Substitutions in an antibody Fv against a mycobacterial monooxygenase

The target is antibiotic biosynthesis monooxygenase from Mycobacterium: MTVTVTLELRFKPEEVAAGRELMGRTLEVTRAFEGNVRTYTLVDADDEAHWLIYEIWESVEADDAYRAFRAGEGKVTQLPPLLAAPPVKTRYVDSDI

The starting Fv, with heavy chain (HC) and light chain (LC) each numbered sequentially: VH: QVQLQQSDAELVKPGASVKISCKASGYTFIYVFMHWVKQKPEQGLEWIGYILAAKDKAKYNEKFKGKATLTADKSSSTAYMQLNSLTSEDSAVYFCKMDDGEYWGQGTTLTVSS VL: DIVMTQSQKFMSTSLGNRVSVTCKASQNVYKSLAWFQQKPGQSPKTLIYSASYRYSGVPDRFTGSGSGTDFTLTINNVQSEDLAEYFCQQSLNLPTTFGGGTKLEIK

Predicted complex (target, then binder):
């Protein structure tokens, strides 16, 4: 059963260019990770520093494995210095409505 | 522990090709970009390109397109760089380097001599 | 391409001193700058990422500072094992580019 994950990022305004470069490489790994169905990079139309990463995973287990990777050896150590606030991750399941 | 072990030094003639290897261990090889860097004493350091083995996707410095070809073998956790049509200008030390990390390979010295 | 300039090619100091290695980018690279150390006959080792963050195991006497175009690596309380060449590298744009290096000698 697929799951949808959103990752909300708030960059420091002066770091958006660095954020784009870093996230470009980071998300290529995400899209290649086993169980990633699709990943979209969305930028707030009114705030170029406010992003939403929209991820679709084949299963909860696939998402859990990816998060474990990013918590360990796959940690993106260059990302926190670019952010104005901690990332916000939310996991969704499909609704019958 | 992370290790990047490169192949031995090469002495080759102009016009030949060479394939330098970089065997990775201590991390999940396919999910980390591997960079290649050329070092010459007088010209400093130059980035050649990188490869992501999970996607078999390479990107090159325009200066090295046609000179270098980057490949990877997932099963052996080994990245490769082939250099073609060698000239004395290709004599250098070549490093592999994992992306977003402190670790570099030990370097491979290439000497192109007539 | 972004040109990285280290205007000091050589520096001499004594044990216990403070030294500063400078690096200038030809355009704004924000904080997308790393410092690495290459000891004679050894492979390089990256010390600093994102201008000012140390990798694990790097002594806290190494500090990075700056943003935009002007960056500094400061080595406090210089030790004998700090004999090396130090390079900056920008990773904002491809091709990623390197400074020419600064060789530190210890008297």
């Amino acid at each position: 059963m697929t799951v949808t994950v959103t990752l909300e990022l708030r960059f420091k305004p002066e770091e958006v260019a660095a954020g784009r470069e870093l996230m470009g490489r980071t998300l290529e790994v995400t899209r290649a990770f086993e169980g990633n169905v699709r990943t979209y990079t969305l930028v707030d139309a009114d705030d170029e520093a406010h992003w939403l990463i929209y991820e679709i995973w084949e299963s909860v287990e696939a998402d859990d494995a990816y998060r474990a990777f990013r918590a360990g050896e796959g940690k993106v150590t260059q990302l926190p210095p670019l952010l104005a606030a901690p990332p916000v991750k939310t996991r969704y399941v499909d609704s019958d409505i | 522990q992370v290790q990047l072990q490169q192949s031995d030094a090469e002495l080759v003639k102009p016009g030949a090709s060479v394939k330098i290897s970089c065997k990775a261990s201590g991390y999940t090889f396919i999910y980390v970009f591997m960079h290649w860097v050329k070092q010459k004493p007088e010209q400093g350091l130059e980035w050649i390109g990188y490869i992501l083995a999970a996607k078999d996707k390479a990107k090159y410095n325009e200066k090295f397109k046609g000179k270098a070809t980057l490949t990877a073998d997932k099963s052996s956790s080994t990245a490769y760089m082939q250099l073609n049509s060698l000239t004395s200008e290709d004599s250098a030390v070549y490093f592999c380097k994992m992306d977003d990390g402190e670790y570099w390979g030990q370097g491979t010295t290439l000497t192109v001599s007539s | 391409d972004i040109v990285m300039t280290q205007s000091q090619k050589f520096m001499s100091t004594s044990l216990g001193n403070r030294v500063s290695v400078t690096c200038k980018a030809s355009q704004n690279v924000y904080k997308s700058l790393a410092w690495f150390q290459q000891k004679p006959g050894q492979s390089p080792k990256t010390l600093i990422y994102s201008a000012s963050y140390r990798y694990s195991g790097v002594p806290d006497r190494f500090t990075g500072s700056g943003s935009g175009t002007d960056f500094t690596l400061t080595i406090n309380n210089v030790q004998s094992e700090d004999l090396a060449e130090y390079f900056c590298q920008q990773s904002l744009n491809l091709p990623t580019t390197f400074g020419g290096g600064t060789k530190l000698e210890i008297k």

Every structure and outcome here comes from prediction, and none from an experiment.

We begin with LC Ser32Leu, in CDR-L1, and predicted binding is stronger. The serine only grazes the target's Ala18, whereas leucine settles against Ala18, Gln78 and Leu82, probably filling a largely nonpolar space. Other contacts shift too: LC Tyr30 reaches Ala18, for example, and HC Asp99 loses its salt bridge to the target's Arg25. This mutant becomes our reference, the design to beat.

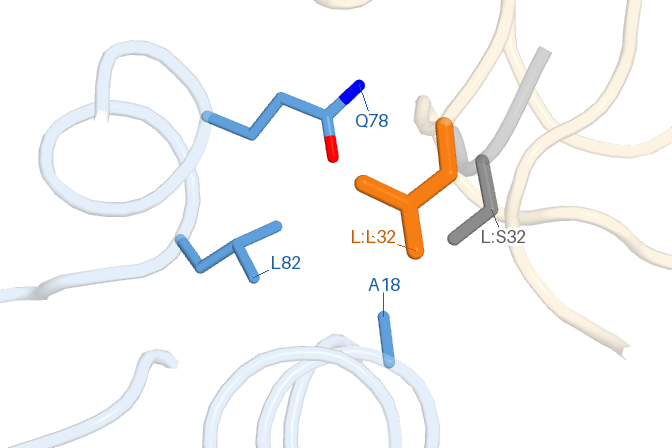
LC Ser32Leu beside Ala18, Gln78 and Leu82, with the old side chain gray, the new one orange and target residues blue. Dashes in these pictures mark polar contacts in a single prediction; the text goes by what most predictions agree on, which may be fewer bonds.

With LC Ser91Asp, in CDR-L3, predicted binding is weaker. Serine hydrogen-bonds to the target's Gln78 and, through its backbone, to Arg25. Aspartate keeps the first bond and trades the second for a salt bridge, while LC Ser50 slips off the target's Pro81 and HC Val32 off Phe69. Those losses may outweigh the charge pairing. The reference stays.

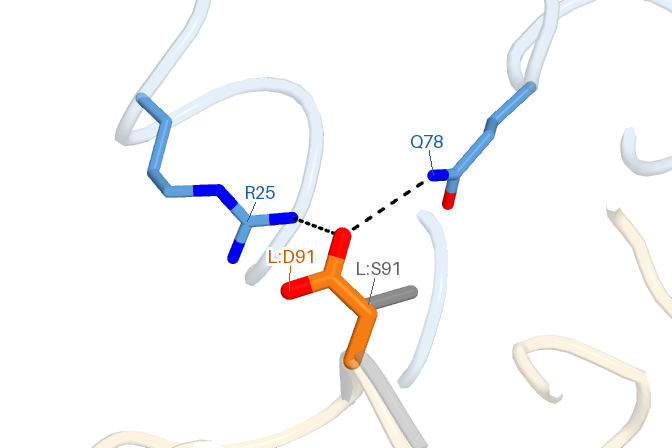
LC Ser91Asp with the target's Arg25 and Gln78.

HC Thr28Arg, in CDR-H1, weakens predicted binding. Threonine holds the target's Glu73 with both backbone and side chain. Arginine looks a natural partner for glutamate, but it forms no salt bridge, instead lying against Glu73 and bonding to its backbone. A short hydroxyl seems to fit better here, and we keep threonine.

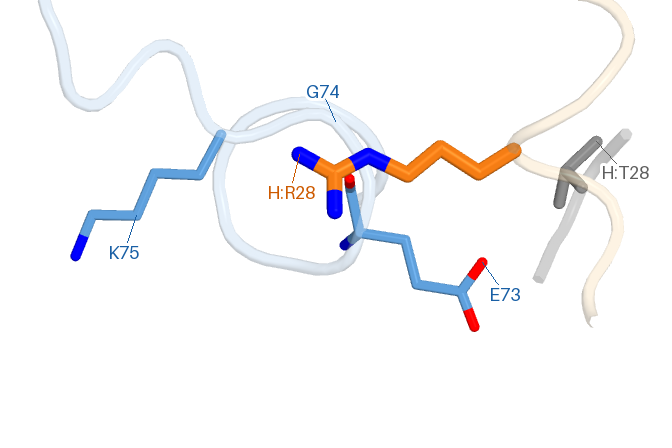
HC Thr28Arg with the target's Glu73, Gly74 and Lys75.

Next comes LC Lys31Ser/Ser91Asp, for which predicted binding is stronger. In CDR-L1, Lys31 sits near the target's Lys12, positive against positive. Serine removes that charge and hydrogen-bonds to the target's Glu15. Asp91 now makes its Arg25 salt bridge while retaining the bonds serine made to Arg25 and Gln78. Since Ser91Asp alone was unfavorable, the difference points to Lys31Ser. Both substitutions enter the reference.

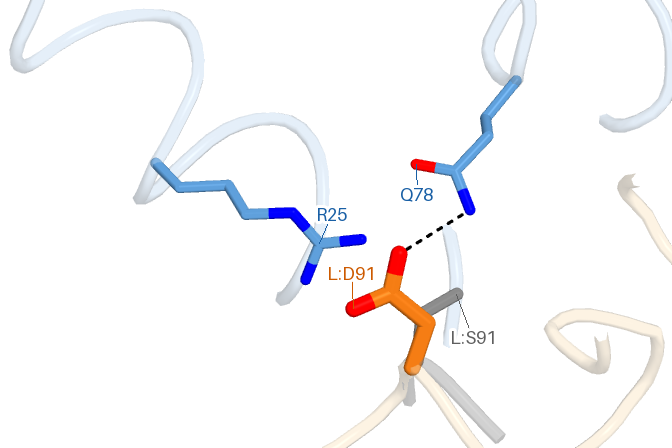
LC Ser91Asp, from the double mutant, with the target's Arg25 and Gln78.

LC Leu92Phe, in CDR-L3, leaves predicted binding about the same. Leucine rests on the target's helix at Ala18 and Glu21, and the ring extends to Ala17 as well. Leucine apparently covers enough already, so it remains.

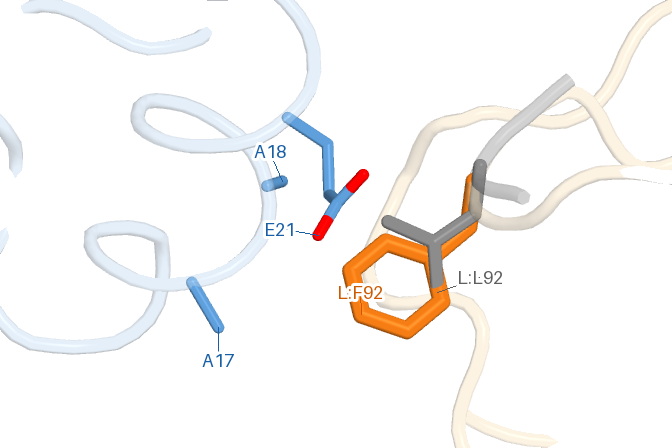
LC Leu92Phe with the target's Ala17, Ala18 and Glu21.

For HC Phe33Ile, in CDR-H1, predicted binding is weaker. The ring spans the target's Arg25, Glu28 and Val29, but isoleucine reaches only Val29. A new hydrogen bond from HC Tyr50 to Glu28 does not make up for it. This helical face seems to need a broad side chain, and phenylalanine stays.

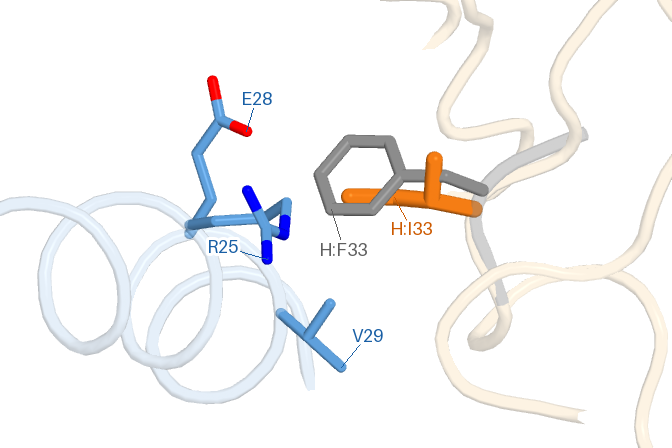
HC Phe33Ile with the target's Arg25, Glu28 and Val29.

LC Asn93Lys, in CDR-L3, makes no real difference to predicted binding. Both side chains merely brush the target's Glu21, and the added positive charge finds no salt bridge. We leave it out.

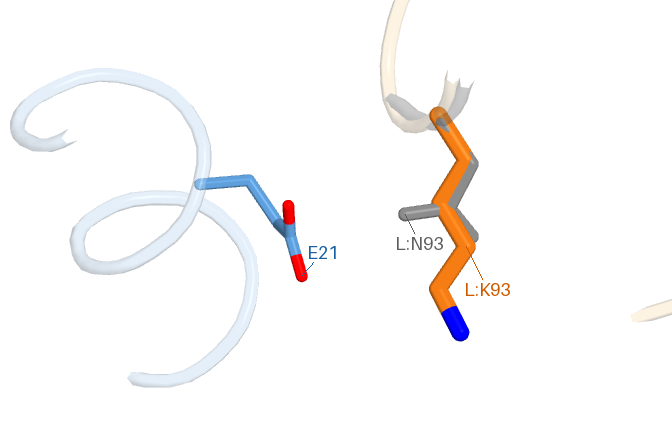
LC Asn93Lys with the target's Glu21.

Predicted binding is also essentially unchanged with HC Leu52Phe, in CDR-H2. Leucine leans on the target's Val29, and phenylalanine adds Glu28 and Ala32. There is room for the ring but no evident reward, so the reference keeps leucine.

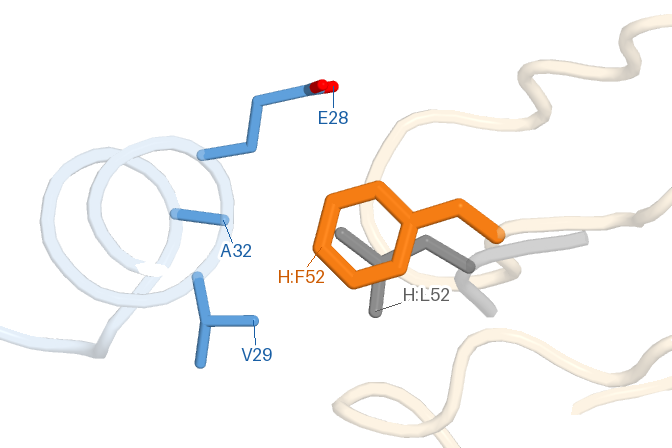
HC Leu52Phe with the target's Glu28, Val29 and Ala32.

Now take HC Tyr31Phe, in CDR-H1: predicted binding is much weaker. Tyrosine nestles against the target's Phe33 and Phe69 and hydrogen-bonds to the backbone of Glu34. Phenylalanine keeps both aromatic neighbors and even touches Ala32, but has no hydroxyl to make that bond. The hydroxyl probably anchors the ring in place, and we retain tyrosine.

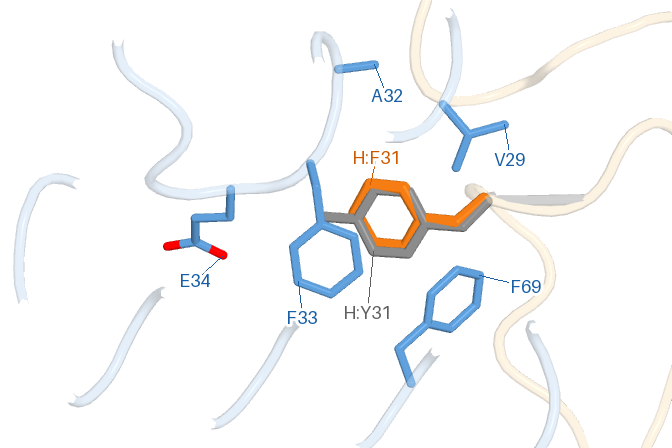
HC Tyr31Phe with the target's Val29, Ala32, Phe33, Glu34 and Phe69.

One position along, HC Val32His makes predicted binding stronger. Valine has no lasting contact in the current reference. Histidine lies against the target's Phe69 and Glu73 and hydrogen-bonds to the latter, so a polar ring appears to suit both neighbors. The gain comes even though HC Tyr27 loosens from Glu73 and HC Asp100 lets go of the target's Thr77. This is the new reference.

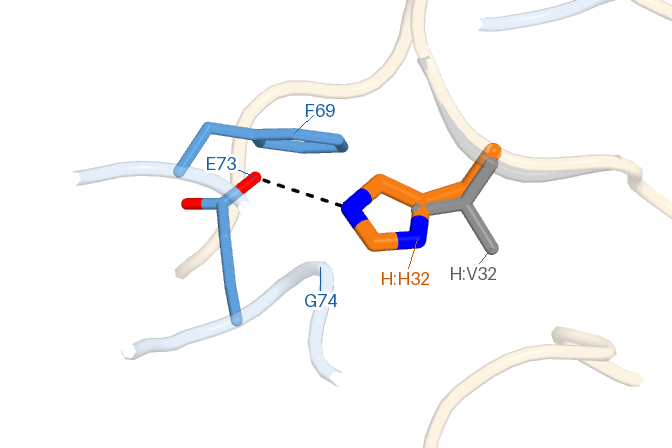
HC Val32His with the target's Phe69, Glu73 and Gly74.

The reversion LC Asp91Ser leaves predicted binding about level. The salt bridge to the target's Arg25 disappears, while the hydrogen bonds to Arg25 and Gln78 persist. The charge seems dispensable, which supports Lys31Ser as the useful half of the earlier pair. With nothing gained, Asp91 stays.

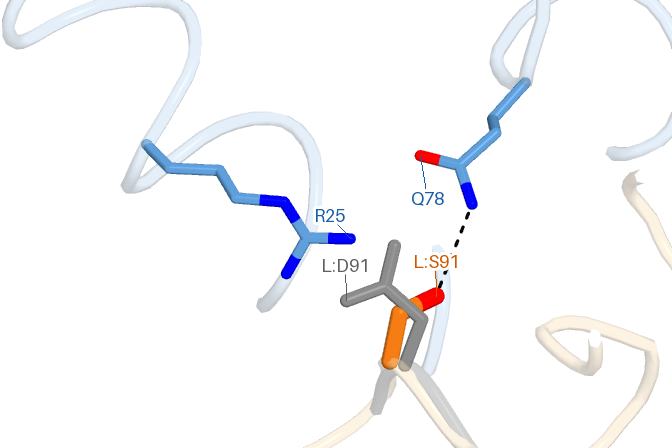
LC Asp91Ser with the target's Arg25 and Gln78.

HC Tyr27Thr/Leu52Ile gives weaker predicted binding. In CDR-H1, threonine turns a glancing contact with the target's Glu73 into a hydrogen bond. At position 52, leucine now covers Glu28 and Val29, whereas isoleucine hardly reaches Glu28. Lost packing is a plausible cause, but neither substitution was tried alone, and neither is kept.

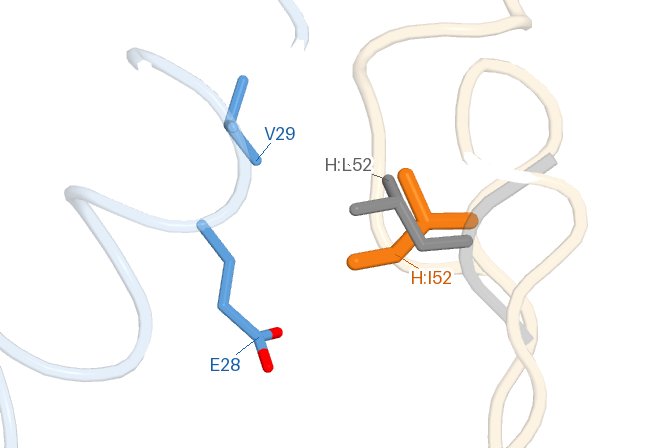
HC Leu52Ile, from the double mutant, with the target's Glu28 and Val29.

Combining the chains in HC Thr28Ser/LC Leu92Phe has little effect on predicted binding. Serine preserves threonine's hydrogen bonds to the target's Glu73, suggesting that the methyl group is optional. Phe92 again adds Ala17 without apparent benefit. The reference holds.

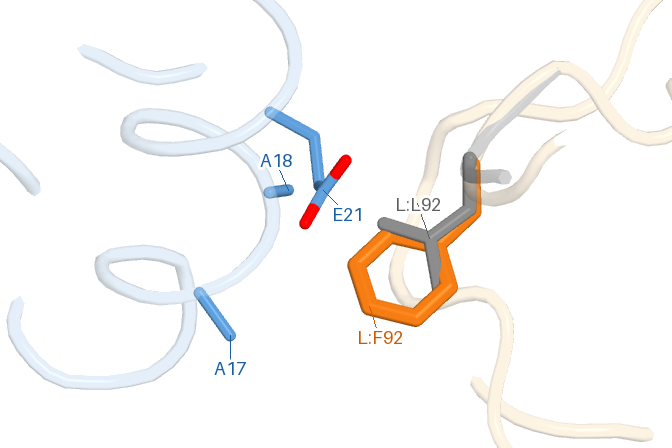
LC Leu92Phe, from the double mutant, with the target's Ala17, Ala18 and Glu21.

With LC Ser31Asn, predicted binding is comparable. Asparagine gives up the hydrogen bond to the target's Glu15 and only skims Pro81 and Leu82. So the earlier gain here probably owes more to removing lysine than to that bond. Serine remains.

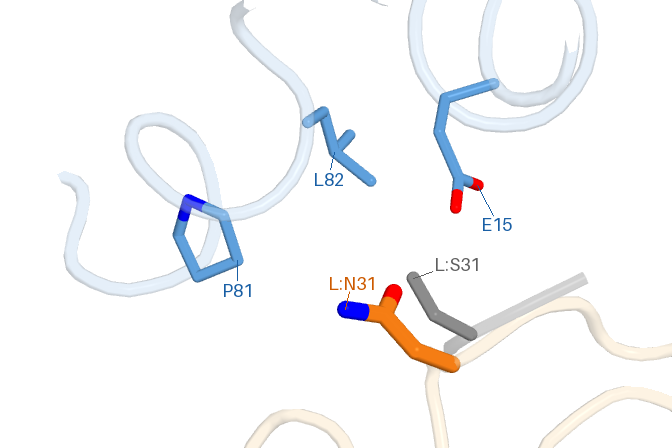
LC Ser31Asn with the target's Glu15, Pro81 and Leu82.

HC Thr28Ser/Lys55Arg likewise leaves predicted binding where it was. Serine again maintains the bonds to the target's Glu73, and in CDR-H2 arginine rests on Ala32 just as lysine does. These conservative exchanges preserve the contacts, and we carry neither forward.

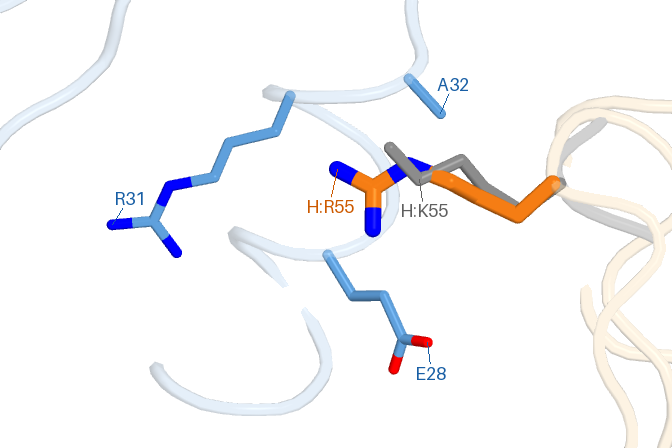
HC Lys55Arg, from the double mutant, with the target's Glu28, Arg31 and Ala32.

For HC Lys59Leu, in CDR-H2, predicted binding is about the same. Lysine scarcely meets the target's Glu28, and leucine makes no consistent contact, so the position looks peripheral. The reference is unchanged.

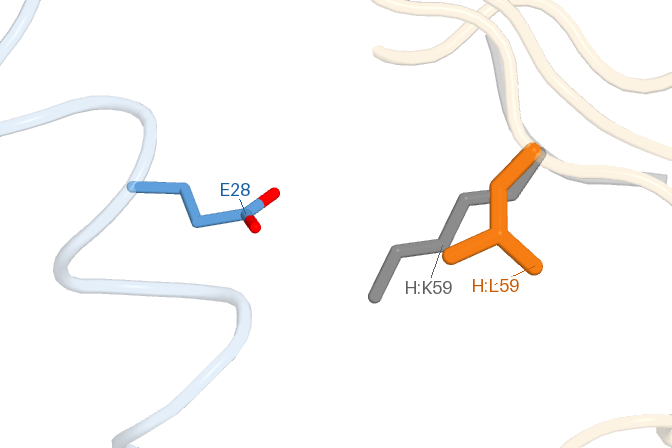
HC Lys59Leu with the target's Glu28.

The best design overall therefore carries HC Val32His and LC Lys31Ser/Ser32Leu/Ser91Asp. Its interface is modelled with confidence, and its predicted binding is much stronger than that of the starting Fv.

Here is its sequence: VH: QVQLQQSDAELVKPGASVKISCKASGYTFIYHFMHWVKQKPEQGLEWIGYILAAKDKAKYNEKFKGKATLTADKSSSTAYMQLNSLTSEDSAVYFCKMDDGEYWGQGTTLTVSS VL: DIVMTQSQKFMSTSLGNRVSVTCKASQNVYSLLAWFQQKPGQSPKTLIYSASYRYSGVPDRFTGSGSGTDFTLTINNVQSEDLAEYFCQQDLNLPTTFGGGTKLEIK

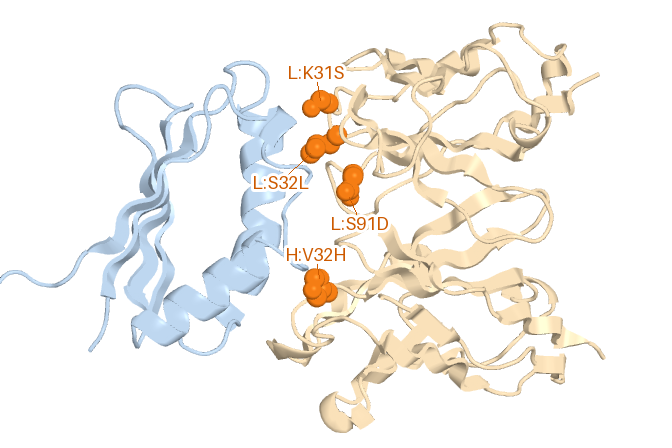
The final complex, with the target pale blue, the binder pale orange and side chains that differ from the start as orange spheres.

So what does this target want? On the heavy chain, the predictions favor a well-anchored CDR-H1. That means a small hydroxyl residue at HC 28 for the target's Glu73, tyrosine at HC 31 to meet Phe33, Phe69 and the Glu34 backbone, and histidine at HC 32 against Phe69 and Glu73. A broad ring at HC 33 covers Arg25, Glu28 and Val29, with leucine or phenylalanine at HC 52 alongside.

On the light chain, they favor leucine at LC 32 against the target's Ala18 and a small neutral polar residue at LC 31. Once lysine is gone from that position, either serine or aspartate serves at LC 91 to engage Arg25 and Gln78. Leucine is sufficient at LC 92.

The predictions argue against lysine at LC 31, arginine at HC 28, isoleucine at HC 33 and especially the loss of the HC Tyr31 hydroxyl. Extra bulk or charge at the margins brings no predicted gain, and a nearby opposite charge on the target is no promise of a useful salt bridge.